# Mutating a minibinder against a Claviceps LysM protein

The target is a LysM domain-containing protein from Claviceps, possibly a single domain of it.

Target sequence: MRFTALAVTAFAALAAAKRGCRHDHKHPGWGWYWVVQGDNLNAIAKDLGDDAKAIQDRNNIPDVYRMGYGFTIYVKCP

Starting binder: SLLEEGEKFLEEHRKIIFEYLKNNLKGESKEIKLIILDFRFKNLKQQIDIFLDYAKEEDGDYSEEEIEEIKKKLYEKAKEIIKEAKKYVEENQ

This is the structural model for those sequences.
């Protein structure tokens, strides 16, 4: 099942690698990052050249200390 | 099928949401849990949109009508997942 493996791999496998993001083809320089257990916005922002507060505001994250994992955020994606 | 793949994708998210509620948010107030679940619902809908956009880009044979019908079904599944999680929060103070 080509698409199922790609869709799951697109979000889960890249999230397991060192901080890669998937490009949003509609907006060059931007993309999607899959948040994994142990992540925090400061580290994500530093690795991607983004800003932690900007990520929080852009993604409507209500509480960065209790945001959890297993979801996607819109980030700068060089 | 694309619908079945989307449903499997959402089922994995369901497992993660419940694991997080039970383990990482244990001891947090009901209000905090409900706020987080509202965020997760909005994020699930966004992830469905991304999933379907990738399907269209990778395989251009899907009509807009097919994609919209699948989106509606996946949105309902996401709503059911969050409703179930909220019920769990209400019942398991």
């Amino acid at each position: 099942m080509r698409f199922t493996a790609l869709a799951v791999t697109a979000f889960a496998a890249l999230a397991a690698a060192k901080r890669g993001c998937r490009h949003d083809h509609k907006h060059p320089g931007w993309g999607w990052y899959w948040v994994v257990q142990g992540d925090n916005l400061n580290a994500i922002a530093k690795d991607l050249g983004d800003d932690a507060k900007a990520i929080q505001d852009r993604n409507n994250i209500p509480d960065v200390y209790r945001m959890g994992y297993g979801f996607t955020i819109y980030v700068k994606c060089p | 099928s694309l619908l079945e793949e989307g449903e499997k994708f959402l089922e994995e998210h369901r497992k993660i949401i419940f694991e997080y509620l039970k383990n990482n948010l244990k001891g947090e107030s009901k209000e905090i849990k409900l706020i987080i679940l509202d965020f997760r619902f909005k994020n699930l809908k966004q992830q469905i949109d991304i999933f379907l956009d990738y399907a269209k880009e990778e395989d251009g044979d899907y009509s807009e009508e097919e994609i919209e019908e699948i989106k509606k079904k996946l949105y309902e599944k996401a709503k059911e997942i969050i409703k179930e999680a909220k019920k769990y929060v209400e019942e398991n103070q």

All structures and outcomes here come from prediction, and none has been checked by experiment.

## Step 1: F9V, H13L, F39K

On the binder's first helix, F9 has no steady partner, while H13 rests on target W34 and hydrogen-bonds to the G70 backbone. On the second helix, F39 lies against target N60, I61, P62 and F71.

The mutations are predicted to be harmful and are dropped. No reliable pose emerges, but a charged lysine plausibly suits that largely nonpolar patch poorly.

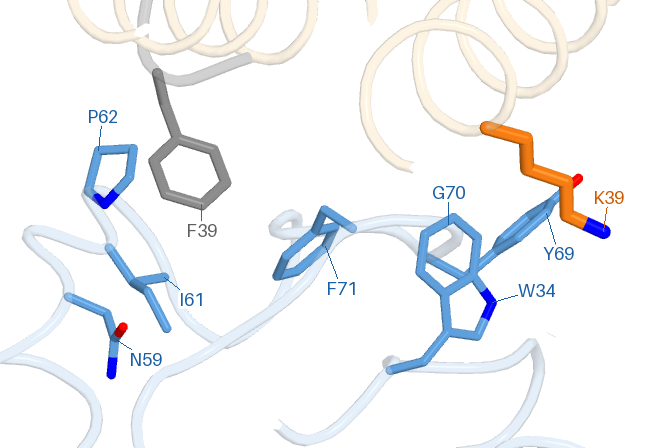
F39K laid onto the earlier pose near target I61, P62 and F71, with the old side chain gray, the new one orange and target residues blue. Here and below, any dashes link polar atoms that lie close in one sampled model; the discussion ignores those that don't recur across predictions.

## Step 2: I50S, E58L

Farther along the second helix, I50 sits against target W32, and E58 grazes target R2.

By the model, this variant is less likely to bind, so the start remains the running best. Its placement is uncertain, though small, polar serine would probably cover the tryptophan less well.

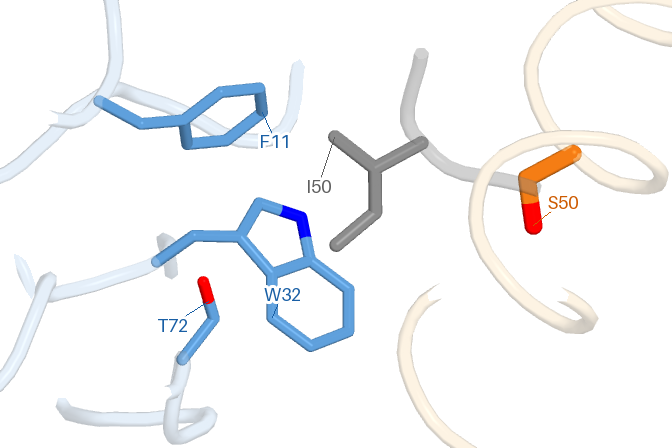
I50S laid onto the earlier pose, near target W32 and T72.

## Step 3: Y20F, Q46M

Y20, on the first helix, touches target G68 and hydrogen-bonds to its backbone. Q46, on the second, only brushes target W32 and T72.

The pair is predicted to be beneficial and is kept. F20 gives up the hydrogen bond but lies across target M67, G68 and Y69, while M46 meets target T72. Better nonpolar packing at either site could explain the gain.

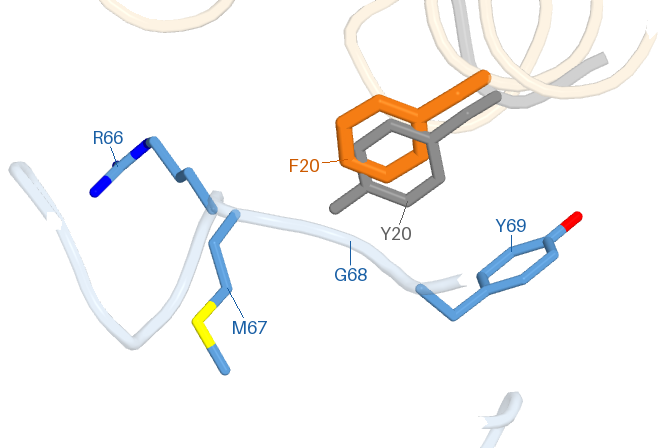
Y20F beside target M67, G68 and Y69.

## Step 4: H13R, V89A

H13 contacts target W34 and the G70 backbone. V89, on the third helix, has no lasting target contact.

The modelled interaction gets stronger, and both mutations join the running best. In a shifted pose, R13 stays on W34 without the G70 bond, and binder Q47 loses its hydrogen bond to target T72. Arginine often stacks well on tryptophan, which may compensate, although V89A could also contribute.

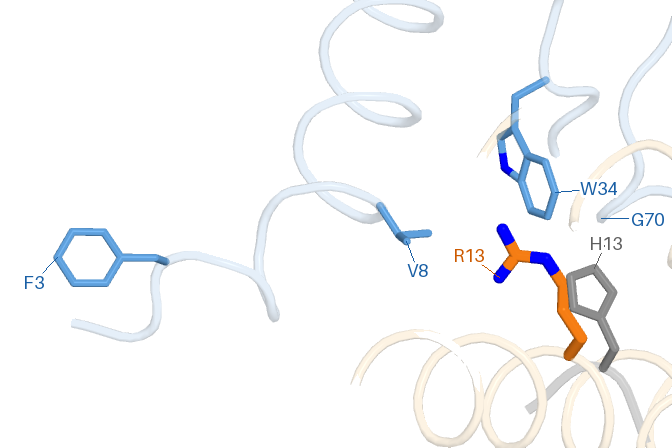
H13R with target W34 and G70.

## Step 5: F20K, L25A

F20 now covers target M67 and G68, while L25, late in the first helix, just reaches target R66.

The prediction is strongly deleterious, and the pair is discarded. Neither new residue holds a contact, and the binder moves, separating R13 from target W34 and E28 from target R66. Losing hydrophobic bulk probably unseats this helix.

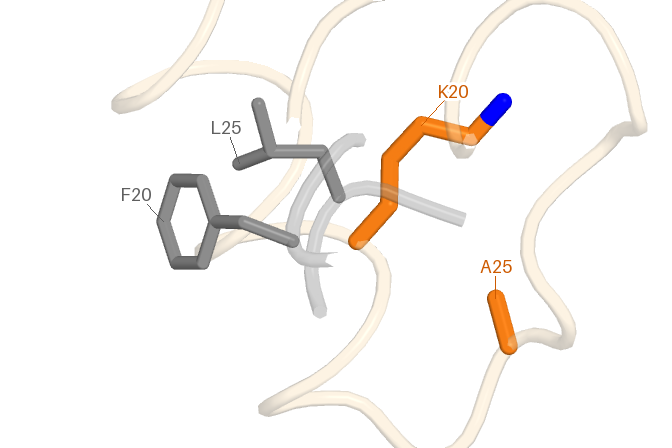
F20K and L25A, with the old binder laid onto the new pose.

## Step 6: R13M, N43T

R13 leans on target W34. N43, midway along the second helix, touches target F71 and hydrogen-bonds to the T72 backbone.

The modelled interaction gets weaker, so the running best stands. M13 and T43 retain the packing, and binder F9 and M46 gain contacts with target W34 and W32, but the backbone bond disappears. Threonine may be too short to make it, though losing arginine could matter too.

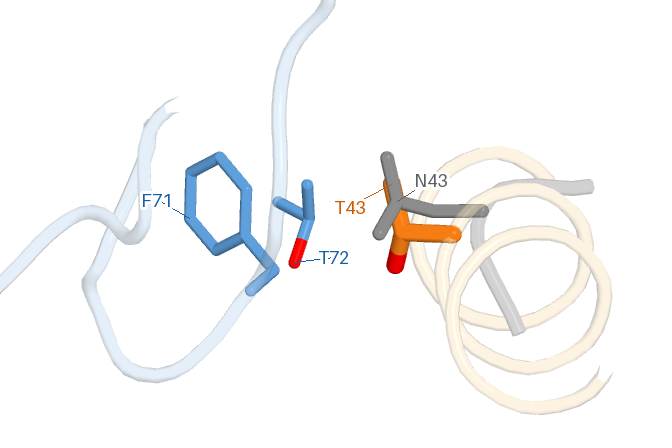
N43T next to target F71 and T72.

## Step 7: Q47Y, I50F

On the second helix, Q47 skims target W34, G70, F71 and T72, and I50 rests on target W32.

The model finds this variant far less likely to bind, and it is set aside. There is no dependable pose to inspect, but two added rings may crowd a surface already rich in aromatics.

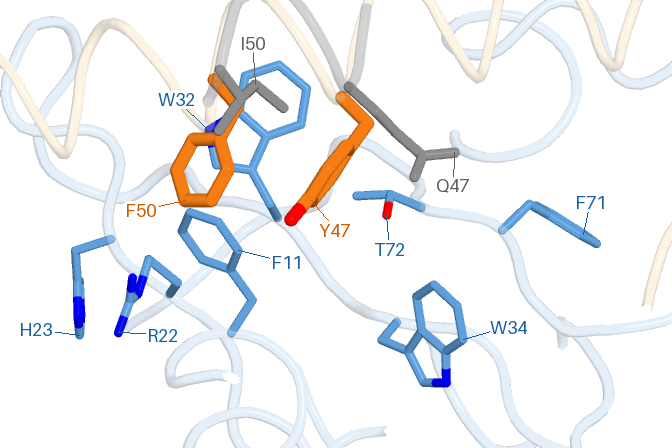
Q47Y and I50F with target W32, W34 and T72.

## Step 8: I32T, Q47E

I32, early in the second helix, lightly touches target R66. Q47 has only glancing contacts around target T72.

These mutations are predicted to be helpful and are carried forward. E47 hydrogen-bonds to both the side chain and backbone of T72, plausibly because a carboxylate is a good acceptor. The binder also shifts: T32 meets target V64, and F20 and I36 reach target Y65, while E28 loses its salt bridge to target R66. Either mutation could be responsible.

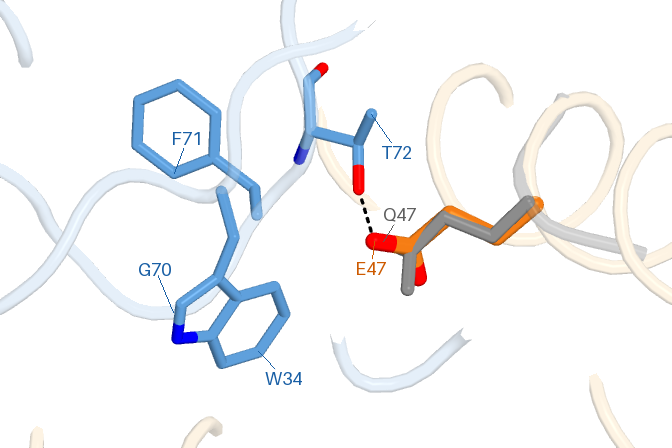
Q47E beside target W34, F71 and T72.

## Step 9: I36T, R40K, E47M

All three sit on the second helix. I36 touches target V64 and Y65, R40 hydrogen-bonds to target Y65 and the Y69 and G70 backbone, and E47 bonds to target T72.

Predicted to be very harmful, the set is dropped. The binder cannot be placed with confidence. Methionine cannot reproduce glutamate's bonds, lysine has fewer donors than arginine, and threonine offers less nonpolar surface, so several losses may add up.

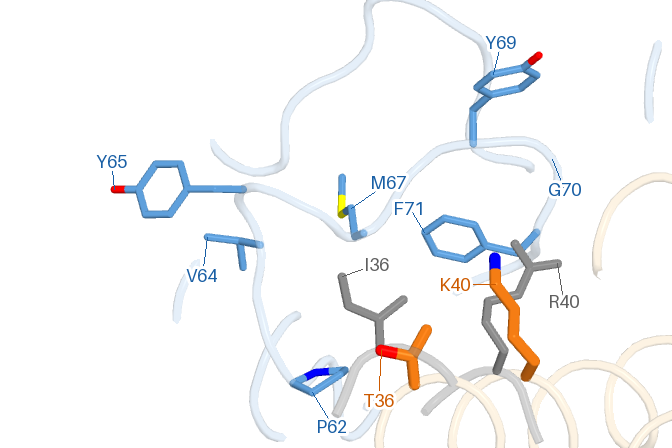
R40K and I36T with target V64, Y65, Y69 and G70.

## Step 10: Y54D, E58R

Near the end of the second helix, Y54 lies against target R22 and hydrogen-bonds to the H23 backbone. E58 has no steady partner.

The change is predicted to be neutral and is not adopted. D54 forms a salt bridge with R22, perhaps offsetting the lost ring and hydrogen bond, while R58 finds no contact.

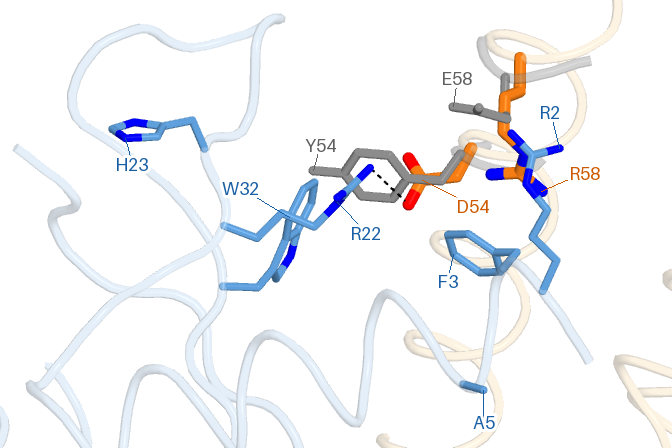
Y54D and E58R near target R2, R22 and H23.

## Step 11: F20L, R40F

F20 touches target Y65, G68 and Y69, and R40 bonds to target Y65, Y69 and G70.

The modelled interaction stays about as strong, leaving the running best unchanged. The binder shifts, with both new residues on target M67 and F40 also on F71. Nonpolar packing apparently can stand in for the arginine's hydrogen bonds.

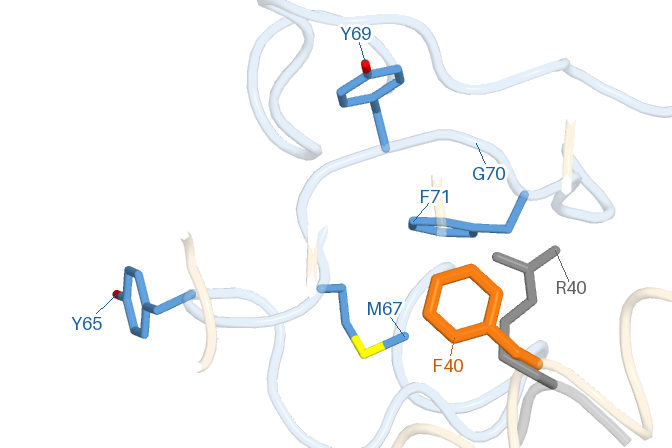
R40F among target Y65, M67 and F71.

## Step 12: R13I, F51V

R13 rests on target W34, while F51, on the second helix, currently lacks a stable contact.

The pair is predicted to be harmless but brings no gain and is not kept. I13 still touches W34, and V51 reaches target A7. As the pose moves, binder E19 bonds to target Y69 and E47 loses its bond to the target T72 backbone, so gains and losses may cancel.

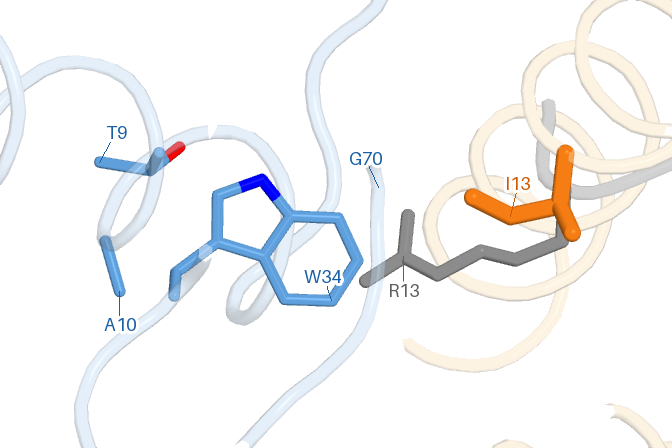
R13I near target W34 and G70.

## Step 13: E47G, Y54R

E47 hydrogen-bonds to target T72, and Y54 contacts target R22 and H23.

The modelled interaction becomes much weaker, and neither mutation is retained. In the altered pose, G47 loses touch with the target, and R54 puts a positive charge beside R22. Lost bonds and charge repulsion are both plausible causes.

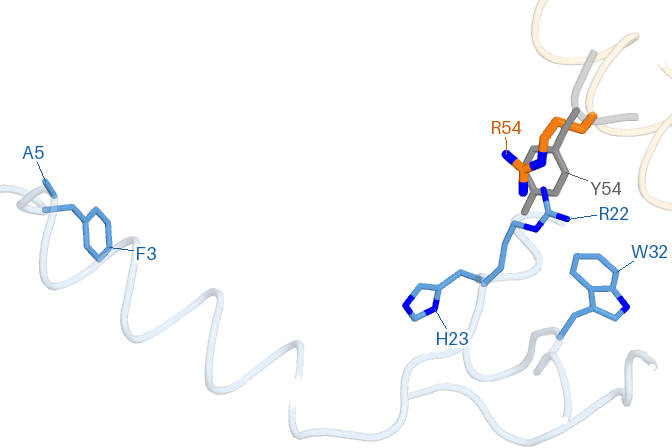
Y54R beside target R22 and H23.

## Step 14: R13F, E58H

R13 sits against target W34, whereas E58 makes no persistent contact.

Binding is far less likely, by the model, and the running best holds. Neither new residue engages the target, and the binder shifts, pulling I16 off target Y69 and G70. A rigid ring at position 13 may disturb the seating of the first helix.

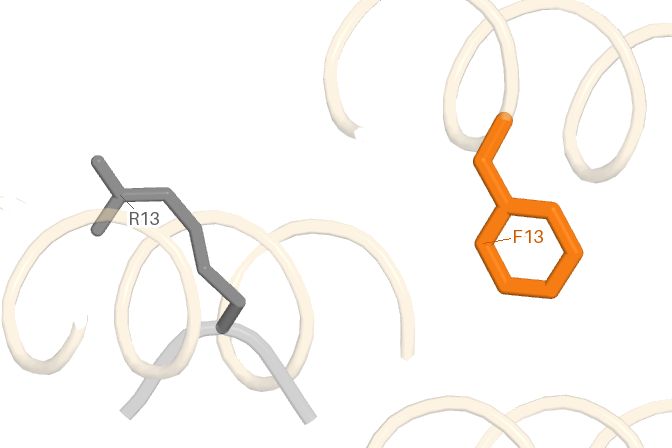
R13F, with the old binder laid onto the new pose.

## Step 15: R13L, D59W

R13 touches target W34, and D59, in the loop after the second helix, has no regular partner.

This pair is predicted to be highly deleterious and is discarded. L13 keeps the W34 contact, but the binder slides from target V64 and Y65 toward R66. Since isoleucine is tolerated at position 13, the contacts do not readily explain so large a loss.

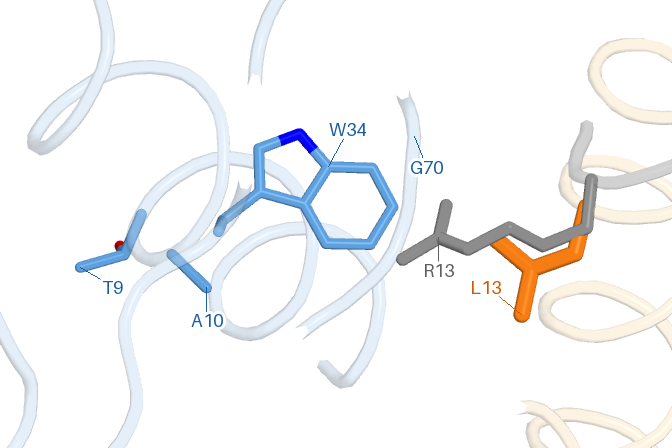
R13L with target W34 and G70.

## Step 16: I16H, E58L

I16, on the first helix, lies over target Y69 and G70. E58 has no firm contact.

The model predicts a much weaker interaction, so both are dropped. H16 retains only Y69, and binder F20 loses target Y65 and Y69 as the pose changes. Polar histidine may fit this spot less well than isoleucine, although E58L could share the blame.

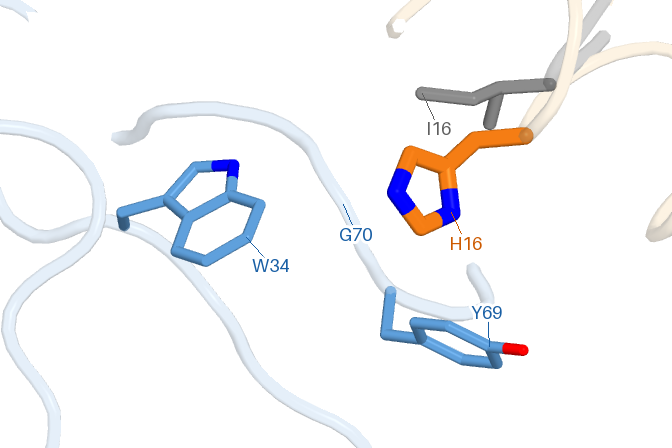
I16H near target W34, Y69 and G70.

## Step 17: R13F, R40T

R13 contacts target W34, while R40 bonds to target Y65 and the Y69 and G70 backbone.

The combination is predicted to be very harmful and is left behind. F13 does touch W34 here, but T40 has no steady contact, and binder I16 comes off Y69 and G70. Threonine seems too short to supply either arginine's bonds or phenylalanine's packing, and R13F is also suspect.

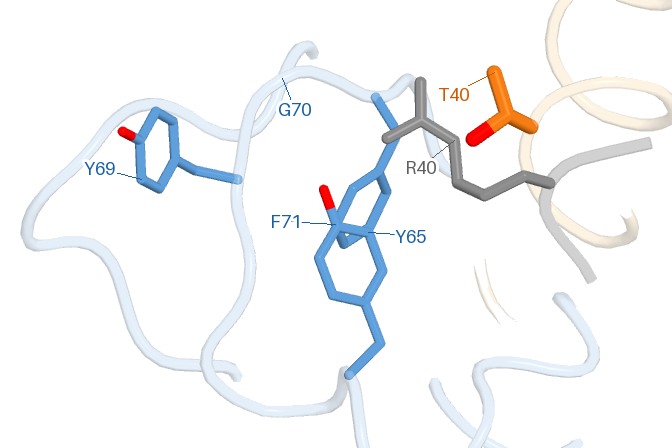
R40T with target Y65, Y69, G70 and F71.

## Step 18: F20W, N24G, Y54D

On the first helix, F20 meets target Y65, G68 and Y69, and N24 brushes Y69. Y54 contacts target R22 and H23.

The variant is more likely to bind, by the model, and becomes the running best. W20 spreads over target R66, G68 and Y69 and hydrogen-bonds to the R66 backbone. D54 forms a salt bridge with R22 and touches target F3 and T4, while G24 has no steady contact. The binder shifts off target V64 and Y65, and its E19 bonds to target Y69.

Tryptophan's broad ring and NH donor offer a plausible explanation, but no variant isolates that mutation.

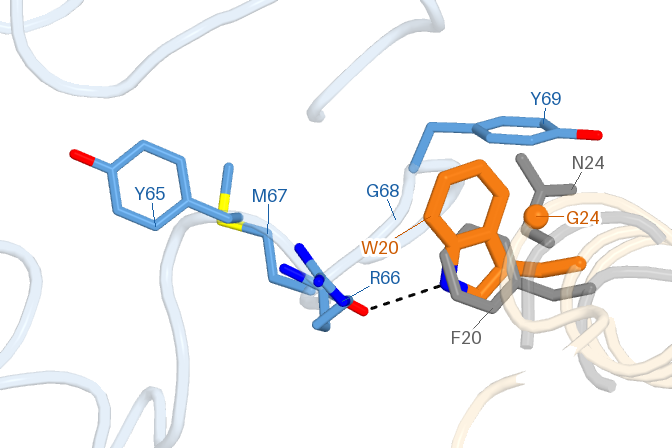
F20W and N24G beside target R66, G68 and Y69.

## The resulting design

The step 18 variant is the overall best and is predicted to be far more likely to bind than the start. It carries H13R, Y20W, N24G, I32T, Q46M, Q47E, Y54D and V89A, and its interface is modelled with confidence.

Final binder: SLLEEGEKFLEERRKIIFEWLKNGLKGESKETKLIILDFRFKNLKMEIDIFLDDAKEEDGDYSEEEIEEIKKKLYEKAKEIIKEAKKYAEENQ

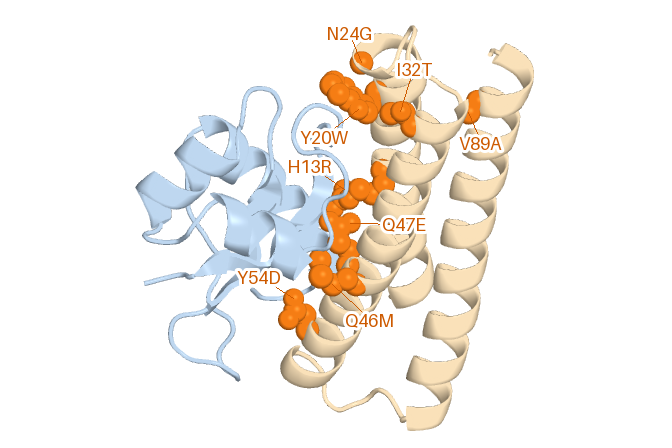
The final complex, with the target pale blue, the binder pale orange and side chains that differ from the start as orange spheres.

## What this target wants from a binder

Because the mutations come in groups, preferences at single positions are inferences. On the binder's first helix, the predictions favor a large hydrophobic residue at 20, particularly tryptophan, against target R66 to Y69. They also favor isoleucine at 16 on target Y69 and G70, and arginine at 13 on target W34, where isoleucine is tolerated.

On the second helix, they favor nonpolar F39 over target I61, P62 and F71, and I50 on target W32. Between these, binder N43 and E47 hydrogen-bond to target T72. Position 40 accepts arginine for backbone bonds or phenylalanine for packing, and position 54 accepts aspartate or tyrosine opposite target R22.

The predictions disfavor variants with lysine at binder positions 20, 39 or 40, arginine at 54, histidine at 16, or phenylalanine or leucine at 13. They also argue against shortening the side chains at 40, 43, 47 or 50, and against placing aromatic rings at both 47 and 50.